Researcher: The target is a DUF732 domain-containing protein from Mycobacteriaceae: MSTVTVTSSSPSATDAATAAPTSTTRPGDITDQDRVFLAQLQSSSQWSFFSTVERGSLFDSAHMACNRFDTVGKVGTLQWMLDAGFNIDQATPFLVAAAMAYCPNNLSGVQ

The starting antibody Fv, with heavy (HC) and light (LC) chains each numbered sequentially, is: VH: EVQLVESGGDLVKPGGSLKLSCAASGFTFSNYLMSWVRQTPDKRLEWVATIGRLGTSTYYPDTVKGRFTISRDNAKNTLYLQMSSLKSEDTAMYYCTRDERLKPLFFTEIIYWGQGTSVTVSS VL: NIMMTQSPSSLAVSAGEKVTMNCKSSQSLLYGSYGYDPLAWYQQKPGQSPKLLIYWASTRASGVPDRFTGSGSGTDFTLTISSVQTEDLAVYYCHQKDEDFRSTFGGGTKLEIK

A model of the two together, with the target as the first chain:
């Protein structure tokens, strides 16, 4: 069960990769991190919802979530996703999957 | 059907205050990010404020920050804009708007607009 | 703060003519490796509230006729009306909204029908 019980927000480290050029990936080419993200998200009870989203959008959104962990912390990132219209059951597995794949240092407290 | 009905627009003096309301119906109000957008007499559109679905996150441009407060009462399906320290530049038609989440997952866009309520700030 | 600049500020054409209007952002709007531009176009007919025409630079909103086409990416965007109808008399606004829900509108392009 997902929960929003973190009572403090602190900025996570800024995604340092945003200062360097990211590799351009052709459509259909996915990274090992992308495979981790998909596997984790596919194992969740919410995969039926996320499977309707275009795959590139899922990857880009997961990177955006990791960047936000760095700037507004775990609680702030969850709140942002809820503000965008997700319920907590959708938001929690997405954020866990994104952190596991792209920013694992942010996993403590996301579970 | 989705309905957004603004009220509370009035003629006020510079430095005055005014509270706008927007009654929402036809949808689950607490599921949606809501905004205020204004249209000045020269027909320019300007975003004024946005509030998250839970009412805890708020966003403002520098032009109104510190003077305007967006709020919502999800039990009453009502969006509010408290305006203070009003200036002649705040003269506009104020629209209540509802955003929809569109792809990618975290981007929203305005689909529904109310009919507006008119605010005039004049001596 | 992203500025949106539209041109021309106004134009007048005869029904059936092709119209092109432009929108330029002060920064690239292109998001992500998979190429999204969160750029929208709104139509506001006289006496009405704005109505969404195009989102993601090129996707027509539900119910919008085929004659409306959005194109462009990054900083330069175009709305084209392939064969203007009399009911297309309106002001057209481009609009960007970022992931923090902050937004800016262009100054508008007024379309008149001769």
């Amino acid at each position: 069960m997902s929960t929003v019980t973190v009572t403090s927000s602190s900025p996570s480290a800024t995604d340092a990769a945003t200062a360097a050029p990211t590799s351009t990936t052709r459509p259909g080419d996915i990274t090992d991190q992308d495979r981790v993200f998909l596997a984790q998200l596919q194992s969740s009870s919410q995969w039926s919802f996320f499977s309707t989203v275009e795959r590139g959008s899922l990857f880009d959104s997961a990177h955006m979530a990791c960047n936000r962990f760095d700037t507004v912390g775990k609680v702030g990132t969850l709140q942002w996703m809820l503000d965008a219209g997700f319920n907590i059951d959708q938001a929690t597995p997405f954020l866990v999957a994104a952190a596991m794949a792209y920013c694992p240092n942010n996993l403590s407290g996301v579970q | 059907e989705v309905q957004l009905v603004e009220s509370g627009g009035d003629l006020v003096k510079p430095g005055g205050s005014l509270k706008l309301s927007c009654a929402a119906s036809g949808f689950t109000f607490s599921n949606y990010l809501m905004s205020w957008v204004r249209q000045t007499p020269d027909k320019r559109l300007e975003w004024v404020a946005t509030i998250g679905r839970l009412g805890t996150s708020t966003y403002y441009p520098d032009t109104v920050k510190g003077r305007f407060t967006i709020s919502r009462d999800n039990a009453k399906n009502t969006l509010y804009l408290q305006m203070s320290s009003l200036k002649s530049e705040d003269t506009a038609m104020y629209y209540c708007t509802r955003d929809e989440r569109l792809k990618p997952l975290f981007f929203t866009e305005i689909i529904y607009w109310g009919q507006g309520t008119s605010v005039t700030v004049s001596s | 703060n992203i500025m949106m600049t539209q041109s021309p500020s106004s134009l007048a054409v005869s029904a059936g003519e092709k119209v092109t209007m432009n929108c330029k952002s002060s920064q690239s709007l292109l998001y992500g490796s998979y190429g999204y531009d969160p750029l929208a176009w709104y139509q506001q007919k006289p006496g009405q509230s704005p109505k969404l025409l195009i989102y993601w630079a090129s996707t027509r909103a539900s119910g919008v006729p085929d004659r409306f086409t959005g194109s462009g990416s990054g900083t330069d965007f175009t709305l084209t009306i392939s064969s203007v109808q009399t009911e297309d008399l309106a002001v057209y606004y481009c609009h960007q909204k970022d992931e923090d829900f902050r937004s800016t509108f262009g100054g508008g392009t007024k379309l008149e029908i001769k």

Modeller: Every structure and binding outcome here comes from computation rather than experiment.

Researcher: What is the expected effect of HC P104→Q/LC S33→R?

Modeller: Binding likely improves over the start, so this becomes the working design. LC R33 keeps serine's backbone hydrogen bond to target D60, and adds a salt bridge to target D34 and a hydrogen bond to the backbone of D29. HC Q104, like the proline, only grazes the target. A long, positive side chain plausibly suits this acidic patch, but the two mutations are not tested separately.

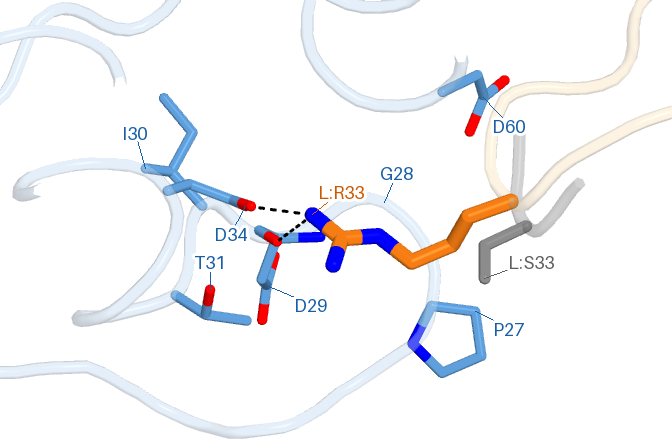
LC S33→R near target D29, D34 and D60, with the old side chain gray, the new one orange and target residues blue. Here and below, any dashes link polar atoms that lie close in one sampled model; a bond that most other predictions lack is treated as absent in the text.

Researcher: Should LC Y36→N bind worse than the working design?

Modeller: No, it should bind about the same, and is not kept. The tyrosine hydrogen-bonds to target E54 and the S57 backbone, and rests against G56, S57 and D60. Asparagine replaces all that with a hydrogen bond to target D60, which suggests the ring is dispensable.

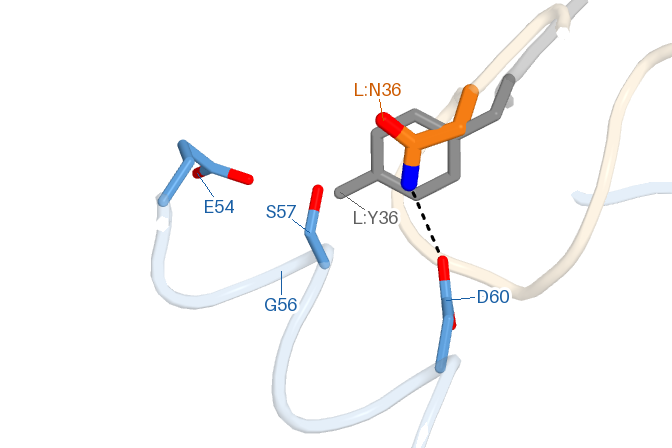
LC Y36→N beside target E54, G56, S57 and D60.

Researcher: Where does HC L105→M stand?

Modeller: Far ahead in predicted binding, and it is carried forward. The leucine sits among target F50, V53, S61, F86 and F94. Methionine keeps those neighbours, reaches L58 too, and gains a backbone hydrogen bond to target S57. Nearby, HC K103 forms a backbone-to-backbone hydrogen bond with target E54. A longer, flexible, unbranched side chain seems to fit this largely hydrophobic pocket better.

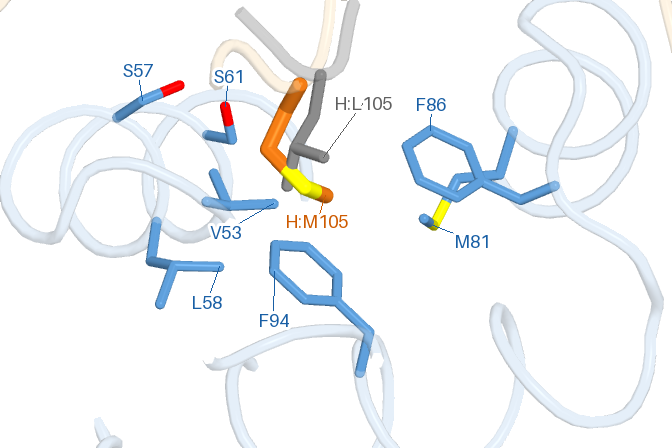
HC L105→M among target V53, S57, L58, S61, F86 and F94.

Researcher: What is expected of LC Y36→N on this new background?

Modeller: Binding is likely comparable, so the working design stands. The tyrosine now only brushes target E54, whereas asparagine hydrogen-bonds to it. Meanwhile LC Y31 loses its packing against target D60 and M64, which may offset the gain.

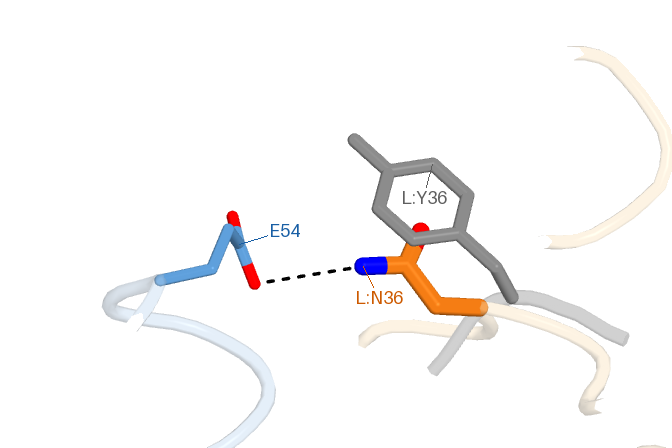
LC Y36→N beside target E54.

Researcher: Would HC L33→V/HC K103→Y/LC R33→V weaken binding?

Modeller: Yes, it is predicted to, and the mutant is dropped. HC V33 settles against target A84, which leucine hardly reached. HC Y103 keeps the backbone bond to target E54. LC V33 holds the backbone bond to target D60 but loses arginine's packing and hydrogen bond at D29. That loss could be the cost, though any of the three may contribute.

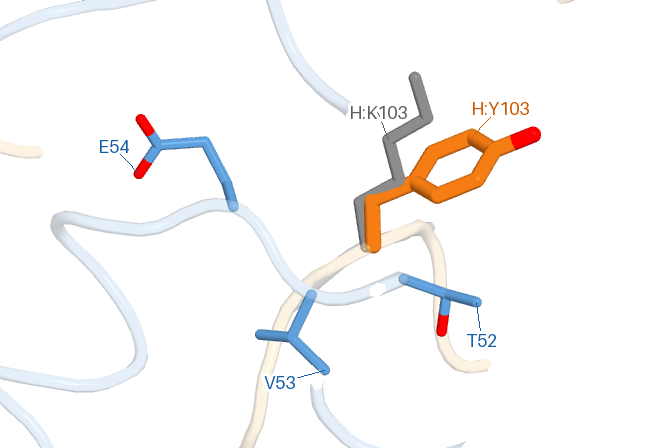
HC K103→Y beside target T52, V53 and E54.

Researcher: How does HC G52→V/LC Y36→N/LC E99→P compare?

Modeller: It is predicted to come out ahead, and all three mutations join the working design. HC V52 supplies a side chain to lean on target D83, where glycine made little contact. LC N36 now lies against target D60. LC P99 preserves glutamate's packing with target M64 and its backbone bond to W80, while removing a negative charge near an acidic target. LC Y36→N alone was neutral, so the gain probably involves the other mutations or the combination.

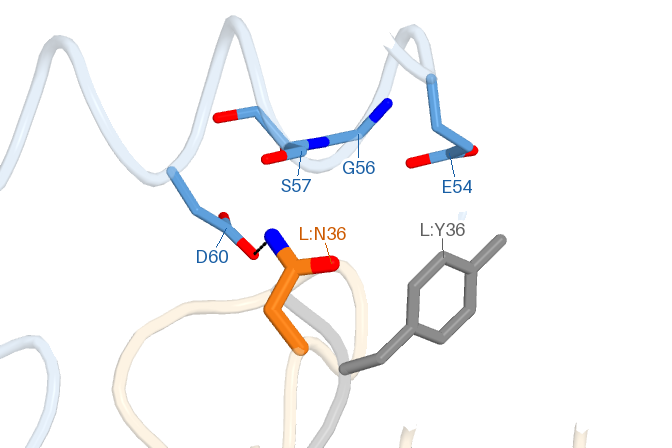
LC Y36→N near target E54, G56, S57 and D60, with the old binder laid onto the new pose.

Researcher: What is the forecast for HC F106→V/LC Y34→N?

Modeller: Binding is likely impaired, so neither is kept. HC F106 spans target S61, M64, W80, M81, A84 and F86, while valine reaches only W80 and A84. LC N34 still meets target G56 and D60, but gives up tyrosine's packing with G28, D34 and F59 and its hydrogen bonds to D29 and D34. Two broad aromatic contacts shrink at once, and either could explain the decline.

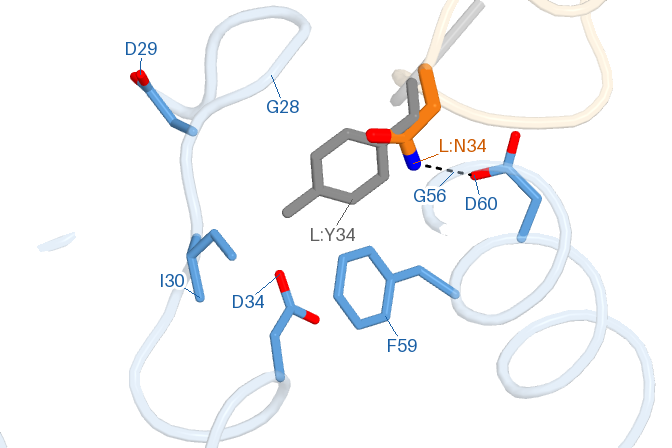
LC Y34→N among target G28, D29, D34, G56, F59 and D60.

Researcher: Should LC R33→K bind less well?

Modeller: No, the prediction is about the same, and arginine stays. Lysine retains the hydrogen bonds to target D29 and D60, but loses the bond to the R26 backbone and the salt bridge to D34. Those two contacts therefore appear not to be essential.

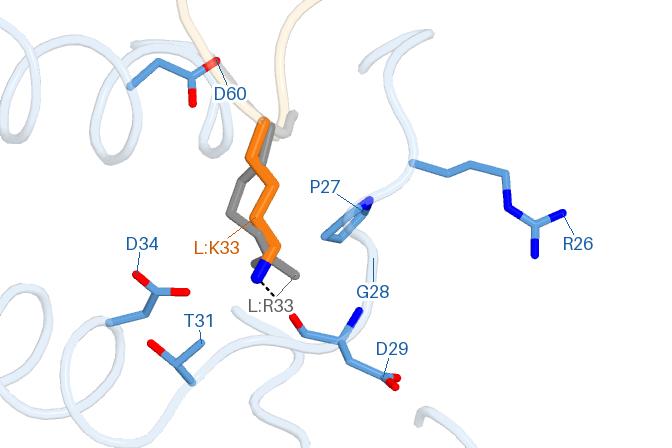
LC R33→K near target R26, D29, D34 and D60.

Researcher: Where does HC F107→L/LC R33→K/LC N36→S land?

Modeller: Far behind in predicted binding, and it is discarded. HC L107 still touches target M64, as phenylalanine did, but the binder shifts on the target. LC K33 abandons target R26, D29, D34 and D60 for a backbone bond to N67. LC S36 adds hydrogen bonds to target D60 and H63, while LC Y34 loses its bond to D29 and its packing with D34. Lysine alone was tolerated, which points to the other mutations or their combination.

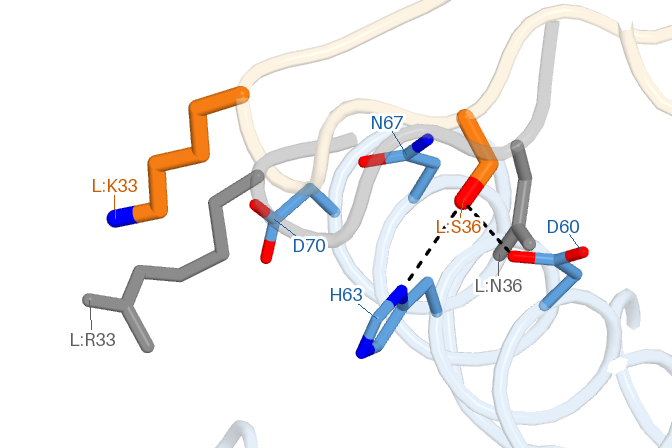
LC R33→K/LC N36→S near target D60, H63, N67 and D70, with the old binder laid onto the new pose.

Researcher: What should LC L30→W do?

Modeller: It likely leaves binding comparable, and is not adopted. Neither leucine nor tryptophan makes lasting contact with the target, so the larger hydrophobic surface apparently goes unused.

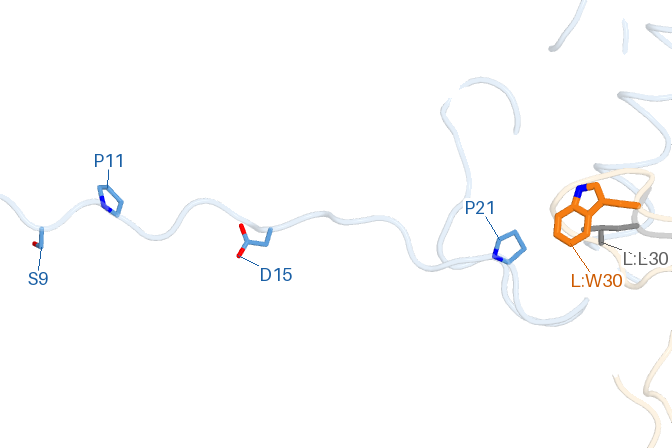
LC L30→W with target S9, P11, D15 and P21.

Researcher: Is LC L30→I/LC R33→K/LC F101→Y expected to bind worse?

Modeller: Yes, worse in the prediction, so the working design is unchanged. LC I30 remains out of steady contact, and LC K33 again loses target R26 and D34. LC Y101 keeps phenylalanine's packing with target W80, D83 and A84, and adds hydrogen bonds to the W80 and A84 backbones. However, the pose moves, and HC M105 loses target L58. Accommodating the hydroxyl may disturb the fit, though this mutant cannot establish that.

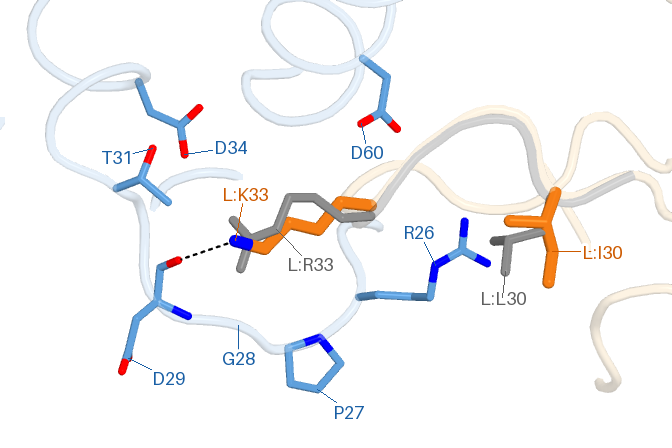
LC R33→K/LC L30→I, shown with target R26, D29, D34 and D60.

Researcher: Where does HC V52→Y/HC F106→Y stand?

Modeller: It is predicted to fall far behind, and is rejected. HC Y52 extends from target D83 to L82 and A84, and hydrogen-bonds to the D83 backbone. HC Y106 keeps most of phenylalanine's neighbours, losing target A84 but bonding to the S61 backbone. These contacts do not explain so large a drop. Crowding at HC position 52, or burying a hydroxyl among hydrophobic residues at HC position 106, might.

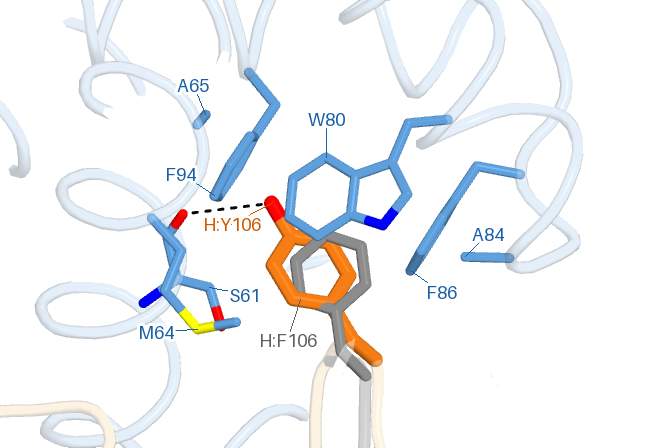
HC F106→Y among target S61, M64, W80, A84, F86 and F94.

Researcher: What is the outlook for LC S28→A?

Modeller: Binding is likely comparable, and serine stays. Neither residue engages the target consistently, so removing the hydroxyl presumably matters little.

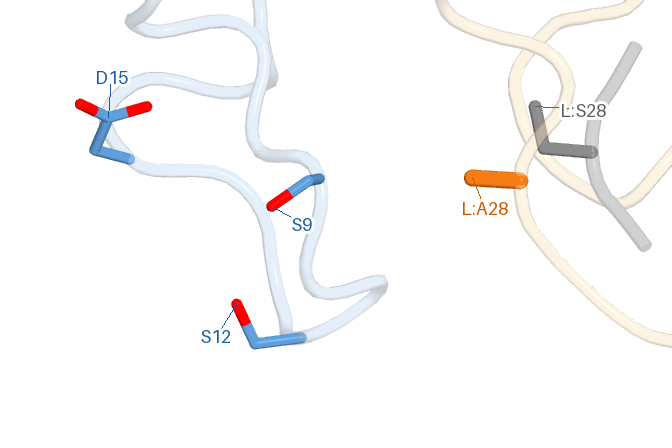
LC S28→A with target S9, S12 and D15.

Researcher: Would HC F106→L/LC G32→E/LC D100→N bind more weakly?

Modeller: Yes, it is expected to bind far worse, and is not kept. HC L106 retains only target S61 and W80, losing M64, M81, A84 and F86. LC E32 presses against target D60 and H63, placing one acid beside another where glycine had no side chain. LC N100 trades aspartate's salt bridge with target R68 for a hydrogen bond. Poorer packing, repulsion and a lost charge pair are all plausible costs, and cannot be separated here.

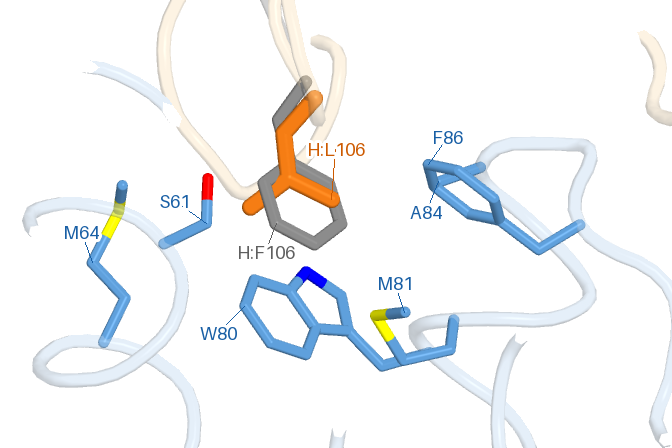
HC F106→L among target S61, M64, W80, M81, A84 and F86.

Researcher: Which design is best overall?

Modeller: The one carrying HC G52→V/HC P104→Q/HC L105→M/LC S33→R/LC Y36→N/LC E99→P. It is predicted to bind far better than the start, with a confidently modelled interface.

Its sequence is: VH: EVQLVESGGDLVKPGGSLKLSCAASGFTFSNYLMSWVRQTPDKRLEWVATIVRLGTSTYYPDTVKGRFTISRDNAKNTLYLQMSSLKSEDTAMYYCTRDERLKQMFFTEIIYWGQGTSVTVSS VL: NIMMTQSPSSLAVSAGEKVTMNCKSSQSLLYGRYGNDPLAWYQQKPGQSPKLLIYWASTRASGVPDRFTGSGSGTDFTLTISSVQTEDLAVYYCHQKDPDFRSTFGGGTKLEIK

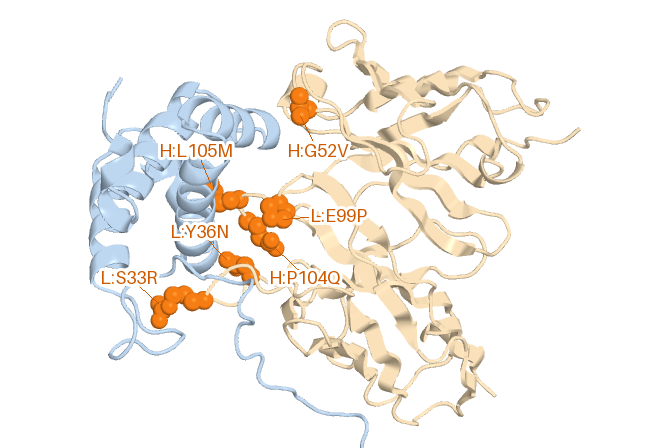
The whole final complex, with the target pale blue, the binder pale orange and side chains that differ from the start as orange spheres.

Researcher: What does this target want from a binder?

Modeller: The predictions favor a hydrophobic centre supplied by the third HC binding loop. Methionine at HC position 105, filling the pocket around target F50, V53, L58, F86 and F94, has the clearest support. HC F106 covers target M64, W80 and M81, flanked by HC F107 and LC F101. Every mutant replacing one of these phenylalanines is predicted to bind worse, although each carries other mutations too.

Around that centre, they favor arginine or lysine at LC position 33 and tyrosine at LC position 34, facing target D29, D34 and D60. The best design also pairs LC D100 with target R68, and meets target D83 with a compact HC V52 and hydrogen bonds from HC S57 and HC Y59. LC position 36 accepts tyrosine or asparagine, and LC positions 28 and 30 offer no evident gain.

More tentatively, the predictions argue against shrinking the central aromatics, adding hydroxyls to the phenylalanines, placing a bulky ring at HC position 52 or putting an acid beside target D60. Extra hydrogen bonds alone are a poor guide, since several mutants gain them and still lose predicted binding strength.